# Mutating an antibody against an RNA polymerase delta subunit

The target is the HTH HARE-type domain of the probable DNA-directed RNA polymerase subunit delta from Limosilactobacillus reuteri subsp. reuteri.

Target: LSMIEVAHAILAHHGKAMAFVDLTNEVQQYLGKSDEEIRERLAQFYTDLNVDGSFISLGDNTWGLRAW

Starting antibody Fv, numbered sequentially along each chain: VH: QVQLVQSGAEVKKPGASVKVSCKGSGYTNLYYLTHWVRQAPGQRLEWIGEILQANGFPKYNQKFKGRVTLTVDISASTAYMELSSLRSEDTAVYYCARNDILSSEGTGLRIWGQGTLVTVSS VL: DVVMTQSPLSLPVTPGEPASISCRSSQSLLHSGGYTTLNWYLQKPGQSPQLLIYGVSNRASGVPDRFSGSGSGTDFTLKISRVEAEDVGVYYCMQNFNGRPTFGQGTKVEIK

The two are predicted to dock like this:
Amino acid sequence: LSMIEVAHAILAHHGKAMAFVDLTNEVQQYLGKSDEEIRERLAQFYTDLNVDGSFISLGDNTWGLRAW
Amino acid sequence: QVQLVQSGAEVKKPGASVKVSCKGSGYTNLYYLTHWVRQAPGQRLEWIGEILQANGFPKYNQKFKGRVTLTVDISASTAYMELSSLRSEDTAVYYCARNDILSSEGTGLRIWGQGTLVTVSS
Amino acid sequence: DVVMTQSPLSLPVTPGEPASISCRSSQSLLHSGGYTTLNWYLQKPGQSPQLLIYGVSNRASGVPDRFSGSGSGTDFTLKISRVEAEDVGVYYCMQNFNGRPTFGQGTKVEIK
């Protein structure tokens, strides 16, 4: 599973908006990745959240699902 | 100490372009957004766009899309804003400002450059 | 775009007295997650803007506790409990609903 797919599932399950850093930490735990592996993908993950039509920015880098 | 230093004032004719630089110092990572905001004389602040230093991913205020280009030079810790097809109403002080995408505490625009006056006159 | 309307636009004050600035948005800034992105900035004469308050009510680092923010939905307030001479300048509210920030017109605070 990609980081963006896991992020979608995390948000759908929680039903609440999450700060980017908290969402990233939960994605990391789900995928079992090291801090270094996440840092290497962090810029792309941020970019993917912004371009994916399923996600909406709520300001101050806080994220939710558009379907809400 | 973290600082943003902008390039100097510019005087331009209508139809020209201007490129303003914003150099950071004292930074230890690339996970910040550089925002661009302008203030015309006697008017409110206006957001132009933002760009992620780490990979150059930009977002634009739709009002300026097509005339503004944001870029970064990662090795020089510098962000650039280029505004084309200048008009007299583009006369303003242009600011860069930044926030950190990894902060769990407020991400408001805490660090600002000194501003760059761009004057557009015939 | 969300339109931010400040009042008053000009606020002469006597040092030691309280001041209050209102900011109203053209639509609610409350999201389903309970988050509201409303910030306050001060631009002192001849300076760049500086962040005072983020997320409605949180003071930025180094901001004195005489500054406080409150409000919800469409109505927000910045209060200065006792104005000091160094507080003069233009105060701006800013919303960042859906990542598209807009600013109020500004409120000029000056010593009368």

All structures and binding outcomes here are computed, not measured.

## Light-chain H31M+Y35L+N96K

Problem: How does light-chain H31M+Y35L+N96K, in CDR-L1 and CDR-L3, compare with the start?

Solution: Predicted affinity barely changes, so the start remains the working design. Light-chain Lys96 gains a salt bridge to target Asp60 and Met31 reaches target Ile56, but Leu35 loses the tyrosine's packing against target Ala17 and Thr62. These effects may cancel.

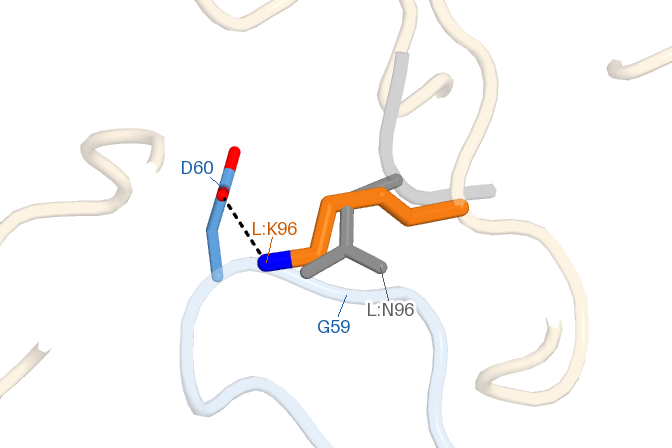
Light-chain N96K near target Gly59 and Asp60, with the old side chain gray, the new orange and target residues blue. Only one of the repeated predictions is pictured each time, with dashes for its possible hydrogen bonds; the description keeps to bonds found in a majority of the models.

## Heavy-chain F57P, light-chain G33S+Y35F

Problem: What follows from F57P in CDR-H2 with G33S+Y35F in CDR-L1?

Solution: The calculation strongly disfavors this variant. Heavy-chain Phe57 normally covers target Thr47, Asn50 and Val51. Losing that ring may matter, but no reliable structure emerges to explain the result.

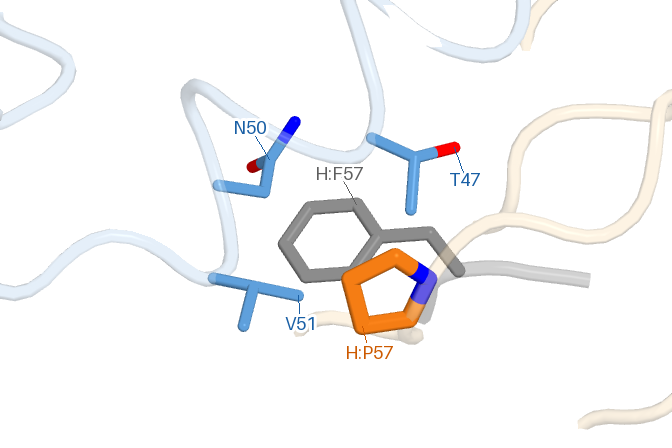
Heavy-chain F57P near target Thr47, Asn50 and Val51, with the old binder overlaid on the new pose.

## Heavy-chain N55M+S103Y

Problem: What does N55M+S103Y do in CDR-H2 and CDR-H3?

Solution: Predicted affinity decreases sharply. Methionine cannot reproduce heavy-chain Asn55's hydrogen bond to target Thr47, a possible cost, but the new contacts are too uncertain to interpret.

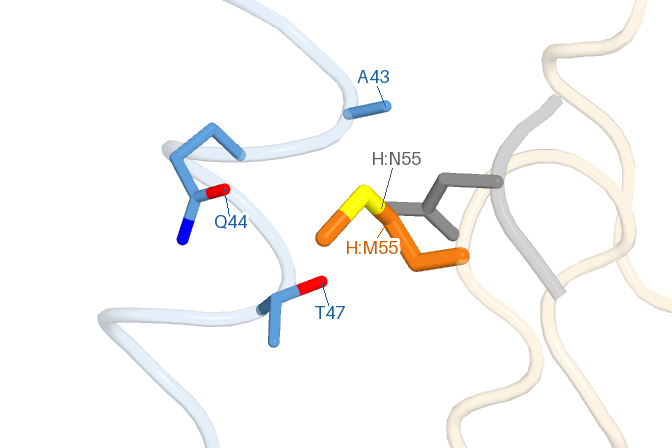
Heavy-chain N55M near target Ala43, Gln44 and Thr47.

## Heavy-chain N29S+F57P, light-chain G99N

Problem: How does heavy-chain N29S+F57P fare with G99N in CDR-L3?

Solution: It is disfavored by the calculation. Light-chain Asn99 meets target Ser57, but heavy-chain Pro57 misses target Asn50, and hydrogen bonds to target Tyr46 and Thr47 disappear, suggesting a poorer fit along that helix.

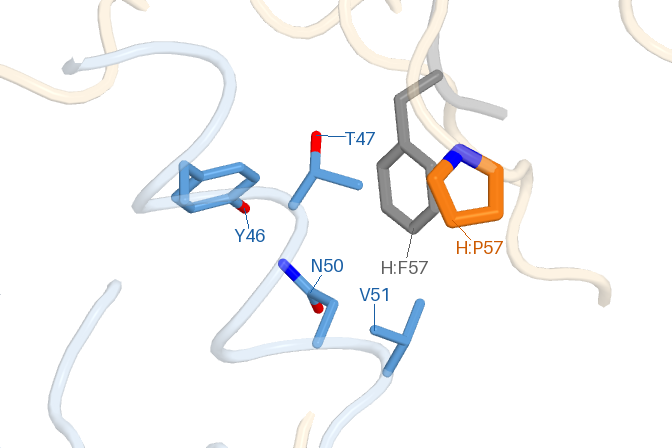
Heavy-chain F57P near target Tyr46, Thr47, Asn50 and Val51.

## Heavy-chain N29S+T107S

Problem: What comes of N29S+T107S in CDR-H1 and CDR-H3?

Solution: Predicted affinity holds roughly steady. Heavy-chain position 29 still makes no lasting contact. Heavy-chain Ser107 keeps a hydroxyl bonded to target Asp60 and adds backbone bonds, without evident benefit.

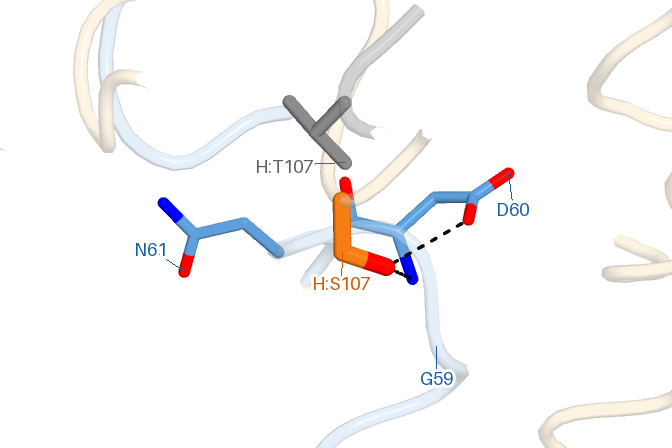
Heavy-chain T107S near target Gly59, Asp60 and Asn61.

## Heavy-chain S104I

Problem: Does the hydrophobic mutation S104I in CDR-H3 matter?

Solution: The calculation shows no clear preference. The serine only grazes target Val21, and the isoleucine finds no consistent partner, so its nonpolar surface probably goes unused.

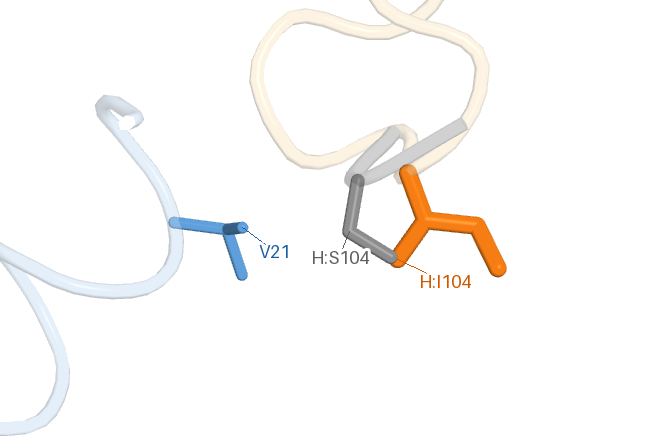
Heavy-chain S104I near target Val21.

## Heavy-chain F57R, light-chain H31V+N39Y

Problem: What happens when F57R in CDR-H2 joins H31V+N39Y in CDR-L1?

Solution: Predicted affinity decreases greatly. A charge replaces the ring beside target Val51, and the histidine against target Leu58 is gone. With the complex's arrangement uncertain, no single mutation can be blamed.

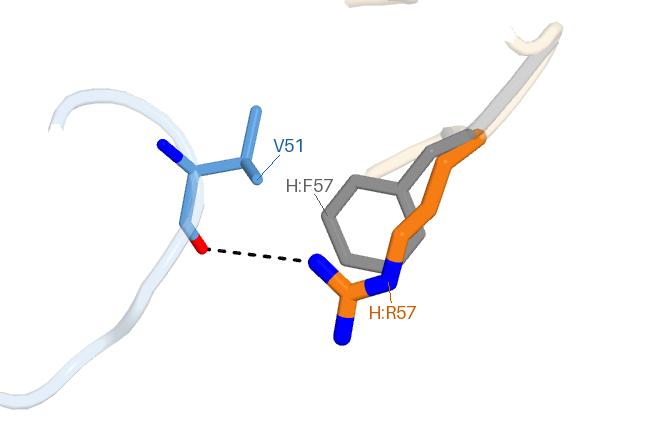
Heavy-chain F57R near target Val51, with the old binder overlaid on the new pose.

## Heavy-chain L33F

Problem: How does an aromatic ring fare in CDR-H1, through L33F?

Solution: Predicted affinity increases, and this becomes the working design. Like leucine, phenylalanine rests against target Tyr46, while heavy-chain Lys59 gains a hydrogen bond to that tyrosine and heavy-chain Leu102 reaches target Val21. The ring may help its neighbors settle.

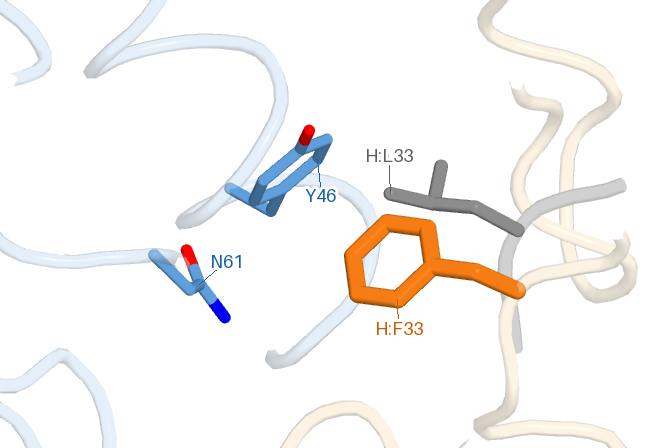
Heavy-chain L33F near target Tyr46 and Asn61.

## Light-chain Y35F

Problem: What if Y35F alone removes a hydroxyl from CDR-L1?

Solution: The calculation disfavors it. The ring still lies against target Ala17, Met18, Ala19 and Thr62, but the hydrogen bond to Ala19's backbone is lost. The hydroxyl apparently matters in this pose.

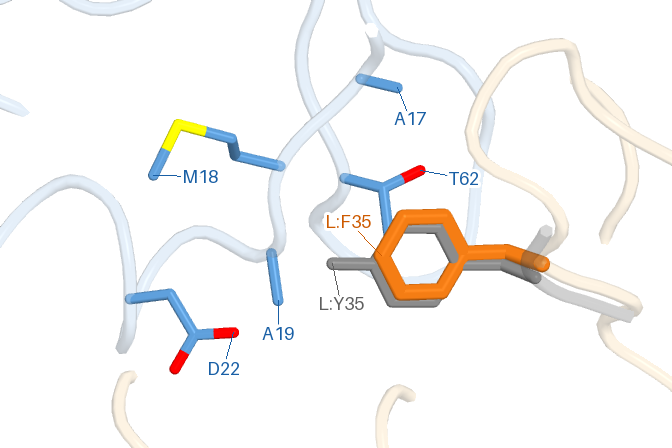
Light-chain Y35F near target Ala17, Met18, Ala19, Asp22 and Thr62.

## Heavy-chain F33V+F57A+G106P

Problem: What does F33V+F57A+G106P do across the heavy-chain CDRs?

Solution: Predicted affinity increases slightly, and all three mutations are kept. Heavy-chain Val33 still meets target Tyr46, Ala57 surrenders most of the ring's contacts, and Pro106 presses against target Asp60, perhaps stiffening its loop. The pose shifts, bringing light-chain His31 and Ser32 onto target Trp68. Credit cannot be assigned to one mutation.

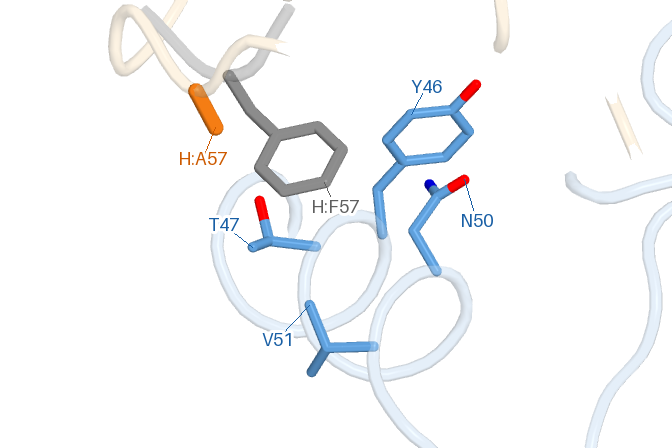
Heavy-chain F57A near target Tyr46, Thr47, Asn50 and Val51.

## Heavy-chain A57F, light-chain T37S

Problem: How does the CDR-H2 reversal A57F perform with T37S in CDR-L1?

Solution: Favored by the calculation, this variant becomes the working design. Heavy-chain Phe57 again covers target Thr47, Asn50 and Val51, a surface alanine is too short to span. Light-chain Ser37 trades hydrogen bonds with the backbone of target Leu58 and Gly59 for one with Asp60.

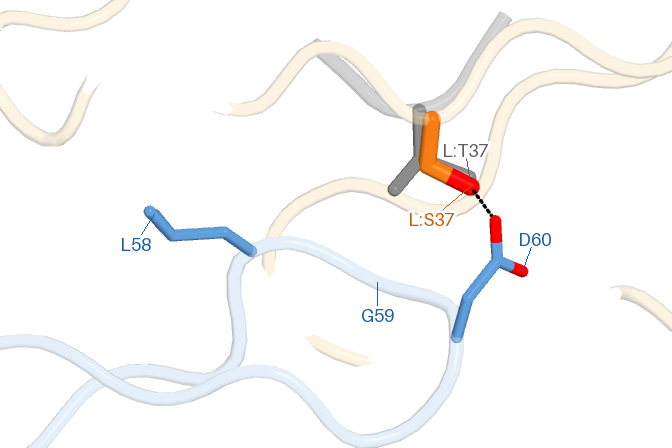
Light-chain T37S near target Leu58, Gly59 and Asp60.

## Heavy-chain P106Y

Problem: What is the effect of P106Y in CDR-H3?

Solution: Predicted affinity is about level, so proline stays. Tyrosine keeps contact with target Thr62 and exchanges Asp60 for packing against Ala19 and a hydrogen bond to Asp22, seemingly an even trade.

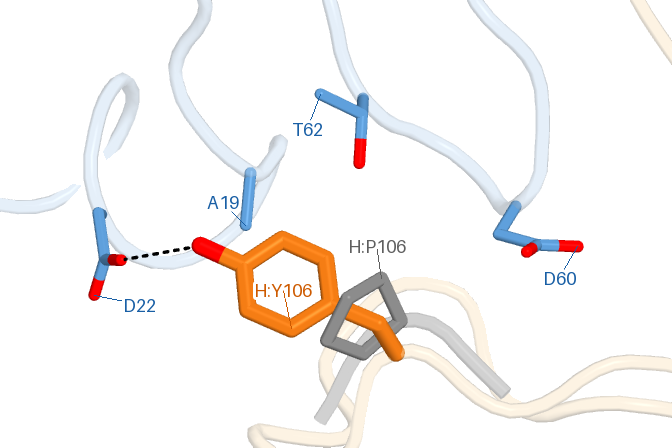
Heavy-chain P106Y near target Ala19, Asp22, Asp60 and Thr62.

## Heavy-chain F57N, light-chain G33D

Problem: How do polar replacements fare, with F57N in CDR-H2 and G33D in CDR-L1?

Solution: They are strongly disfavored by the calculation. Light-chain Asp33 adds contact with target Gly15 and Lys16, but heavy-chain Asn57 merely brushes target Thr47. Losing the ring's packing, along with light-chain hydrogen bonds to target Asp60 and Arg66, probably outweighs the gains.

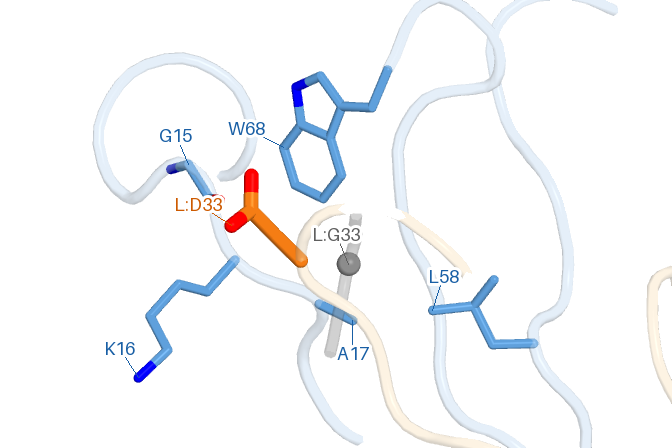
Light-chain G33D near target Gly15, Lys16, Ala17, Leu58 and Trp68.

## Heavy-chain Y31D+F57L, light-chain G33N

Problem: What results from heavy-chain Y31D+F57L with G33N in CDR-L1?

Solution: Predicted affinity decreases steeply. Heavy-chain Asp31 loses the tyrosine's packing and backbone hydrogen bond at target Arg39, and heavy-chain Leu57 misses target Val51. Light-chain Asn33 still bonds to target Ala17, so the missing rings are plausible causes, though neither is isolated.

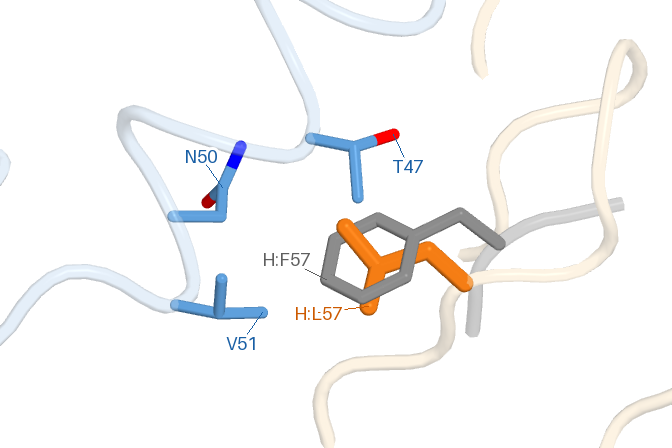
Heavy-chain F57L near target Thr47, Asn50 and Val51.

## Light-chain S37T

Problem: What does the CDR-L1 reversal S37T do alone?

Solution: Predicted affinity is essentially unchanged, and serine stays. Threonine bonds to the backbone of target Leu58 and Gly59 instead of to Asp60. Either hydroxyl seems adequate, suggesting that heavy-chain A57F drove the earlier paired gain.

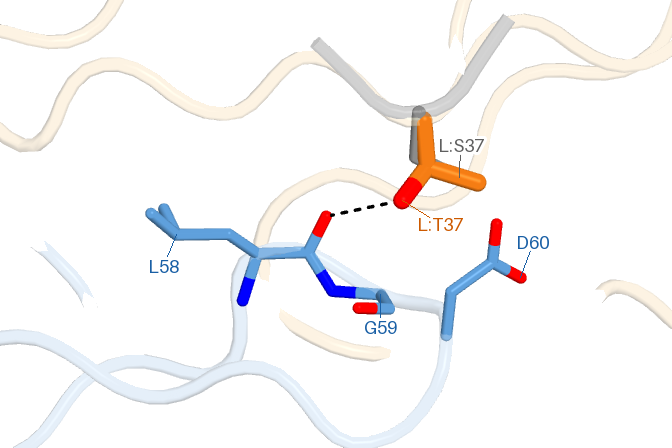
Light-chain S37T near target Leu58, Gly59 and Asp60.

## Heavy-chain A54Y

Problem: How does added bulk from A54Y affect CDR-H2?

Solution: The calculation slightly disfavors it. Tyrosine settles against target Ala43 while heavy-chain Asn55 loses that contact, so the ring may only displace existing packing. A light-chain hydrogen bond to target Arg66 also disappears.

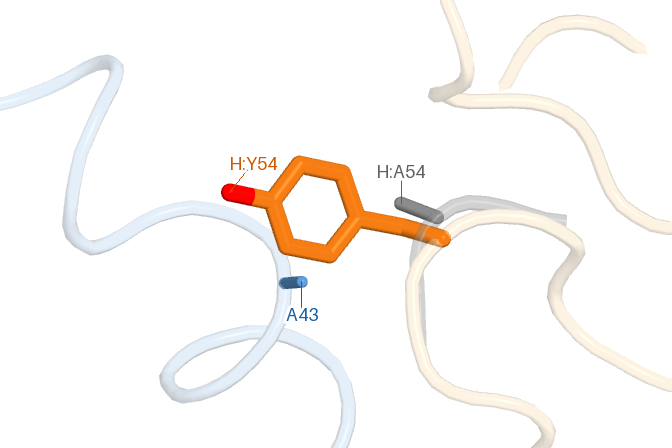
Heavy-chain A54Y near target Ala43.

## Heavy-chain N99D

Problem: What happens when N99D adds negative charge to CDR-H3?

Solution: Predicted affinity hardly moves, and asparagine stays. It only skims target Asn61, and aspartate makes no lasting contact, so little appears to be at stake.

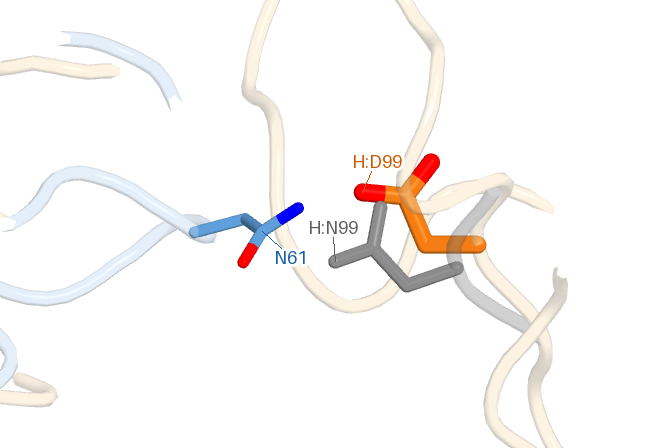
Heavy-chain N99D near target Asn61.

## The resulting design

The best design carries heavy-chain L33V+G106P and light-chain T37S. The calculation strongly favors it over the start and models its interface confidently.

Final sequence: VH: QVQLVQSGAEVKKPGASVKVSCKGSGYTNLYYVTHWVRQAPGQRLEWIGEILQANGFPKYNQKFKGRVTLTVDISASTAYMELSSLRSEDTAVYYCARNDILSSEPTGLRIWGQGTLVTVSS VL: DVVMTQSPLSLPVTPGEPASISCRSSQSLLHSGGYTSLNWYLQKPGQSPQLLIYGVSNRASGVPDRFSGSGSGTDFTLKISRVEAEDVGVYYCMQNFNGRPTFGQGTKVEIK

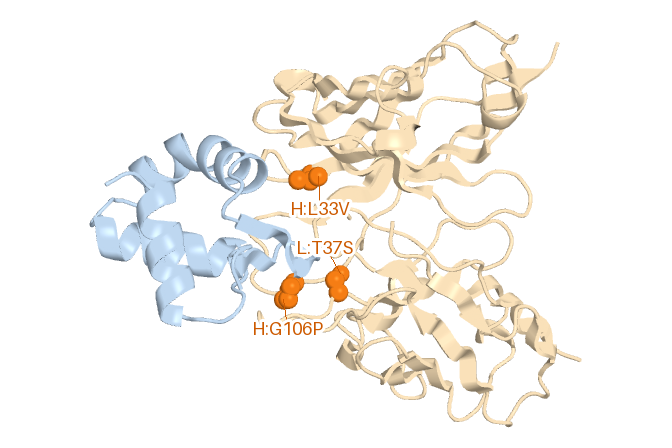
The final complex, with the target pale blue, the binder pale orange and side chains differing from the start as orange spheres.

## What this target wants

Along the target's helical face, the predictions favor aromatic and nonpolar side chains: heavy-chain Phe57 over target Thr47, Asn50 and Val51, heavy-chain Val33, Leu52 and Ile101 around target Tyr46, and probably heavy-chain Tyr31 at target Arg39.

Around target Asp60, they favor hydrogen-bond donors, supplied by light-chain Tyr35, Ser37 and Asn39. Threonine does about as well at light-chain 37, as does tyrosine in place of heavy-chain Pro106.

They argue against removing light-chain Tyr35's hydroxyl alone and, mildly, against tyrosine at heavy-chain 54. Replacing heavy-chain Phe57 looks risky, although it is only tested alongside other mutations: every such variant is disfavored except the one containing alanine, and even there predicted affinity increases when the ring returns.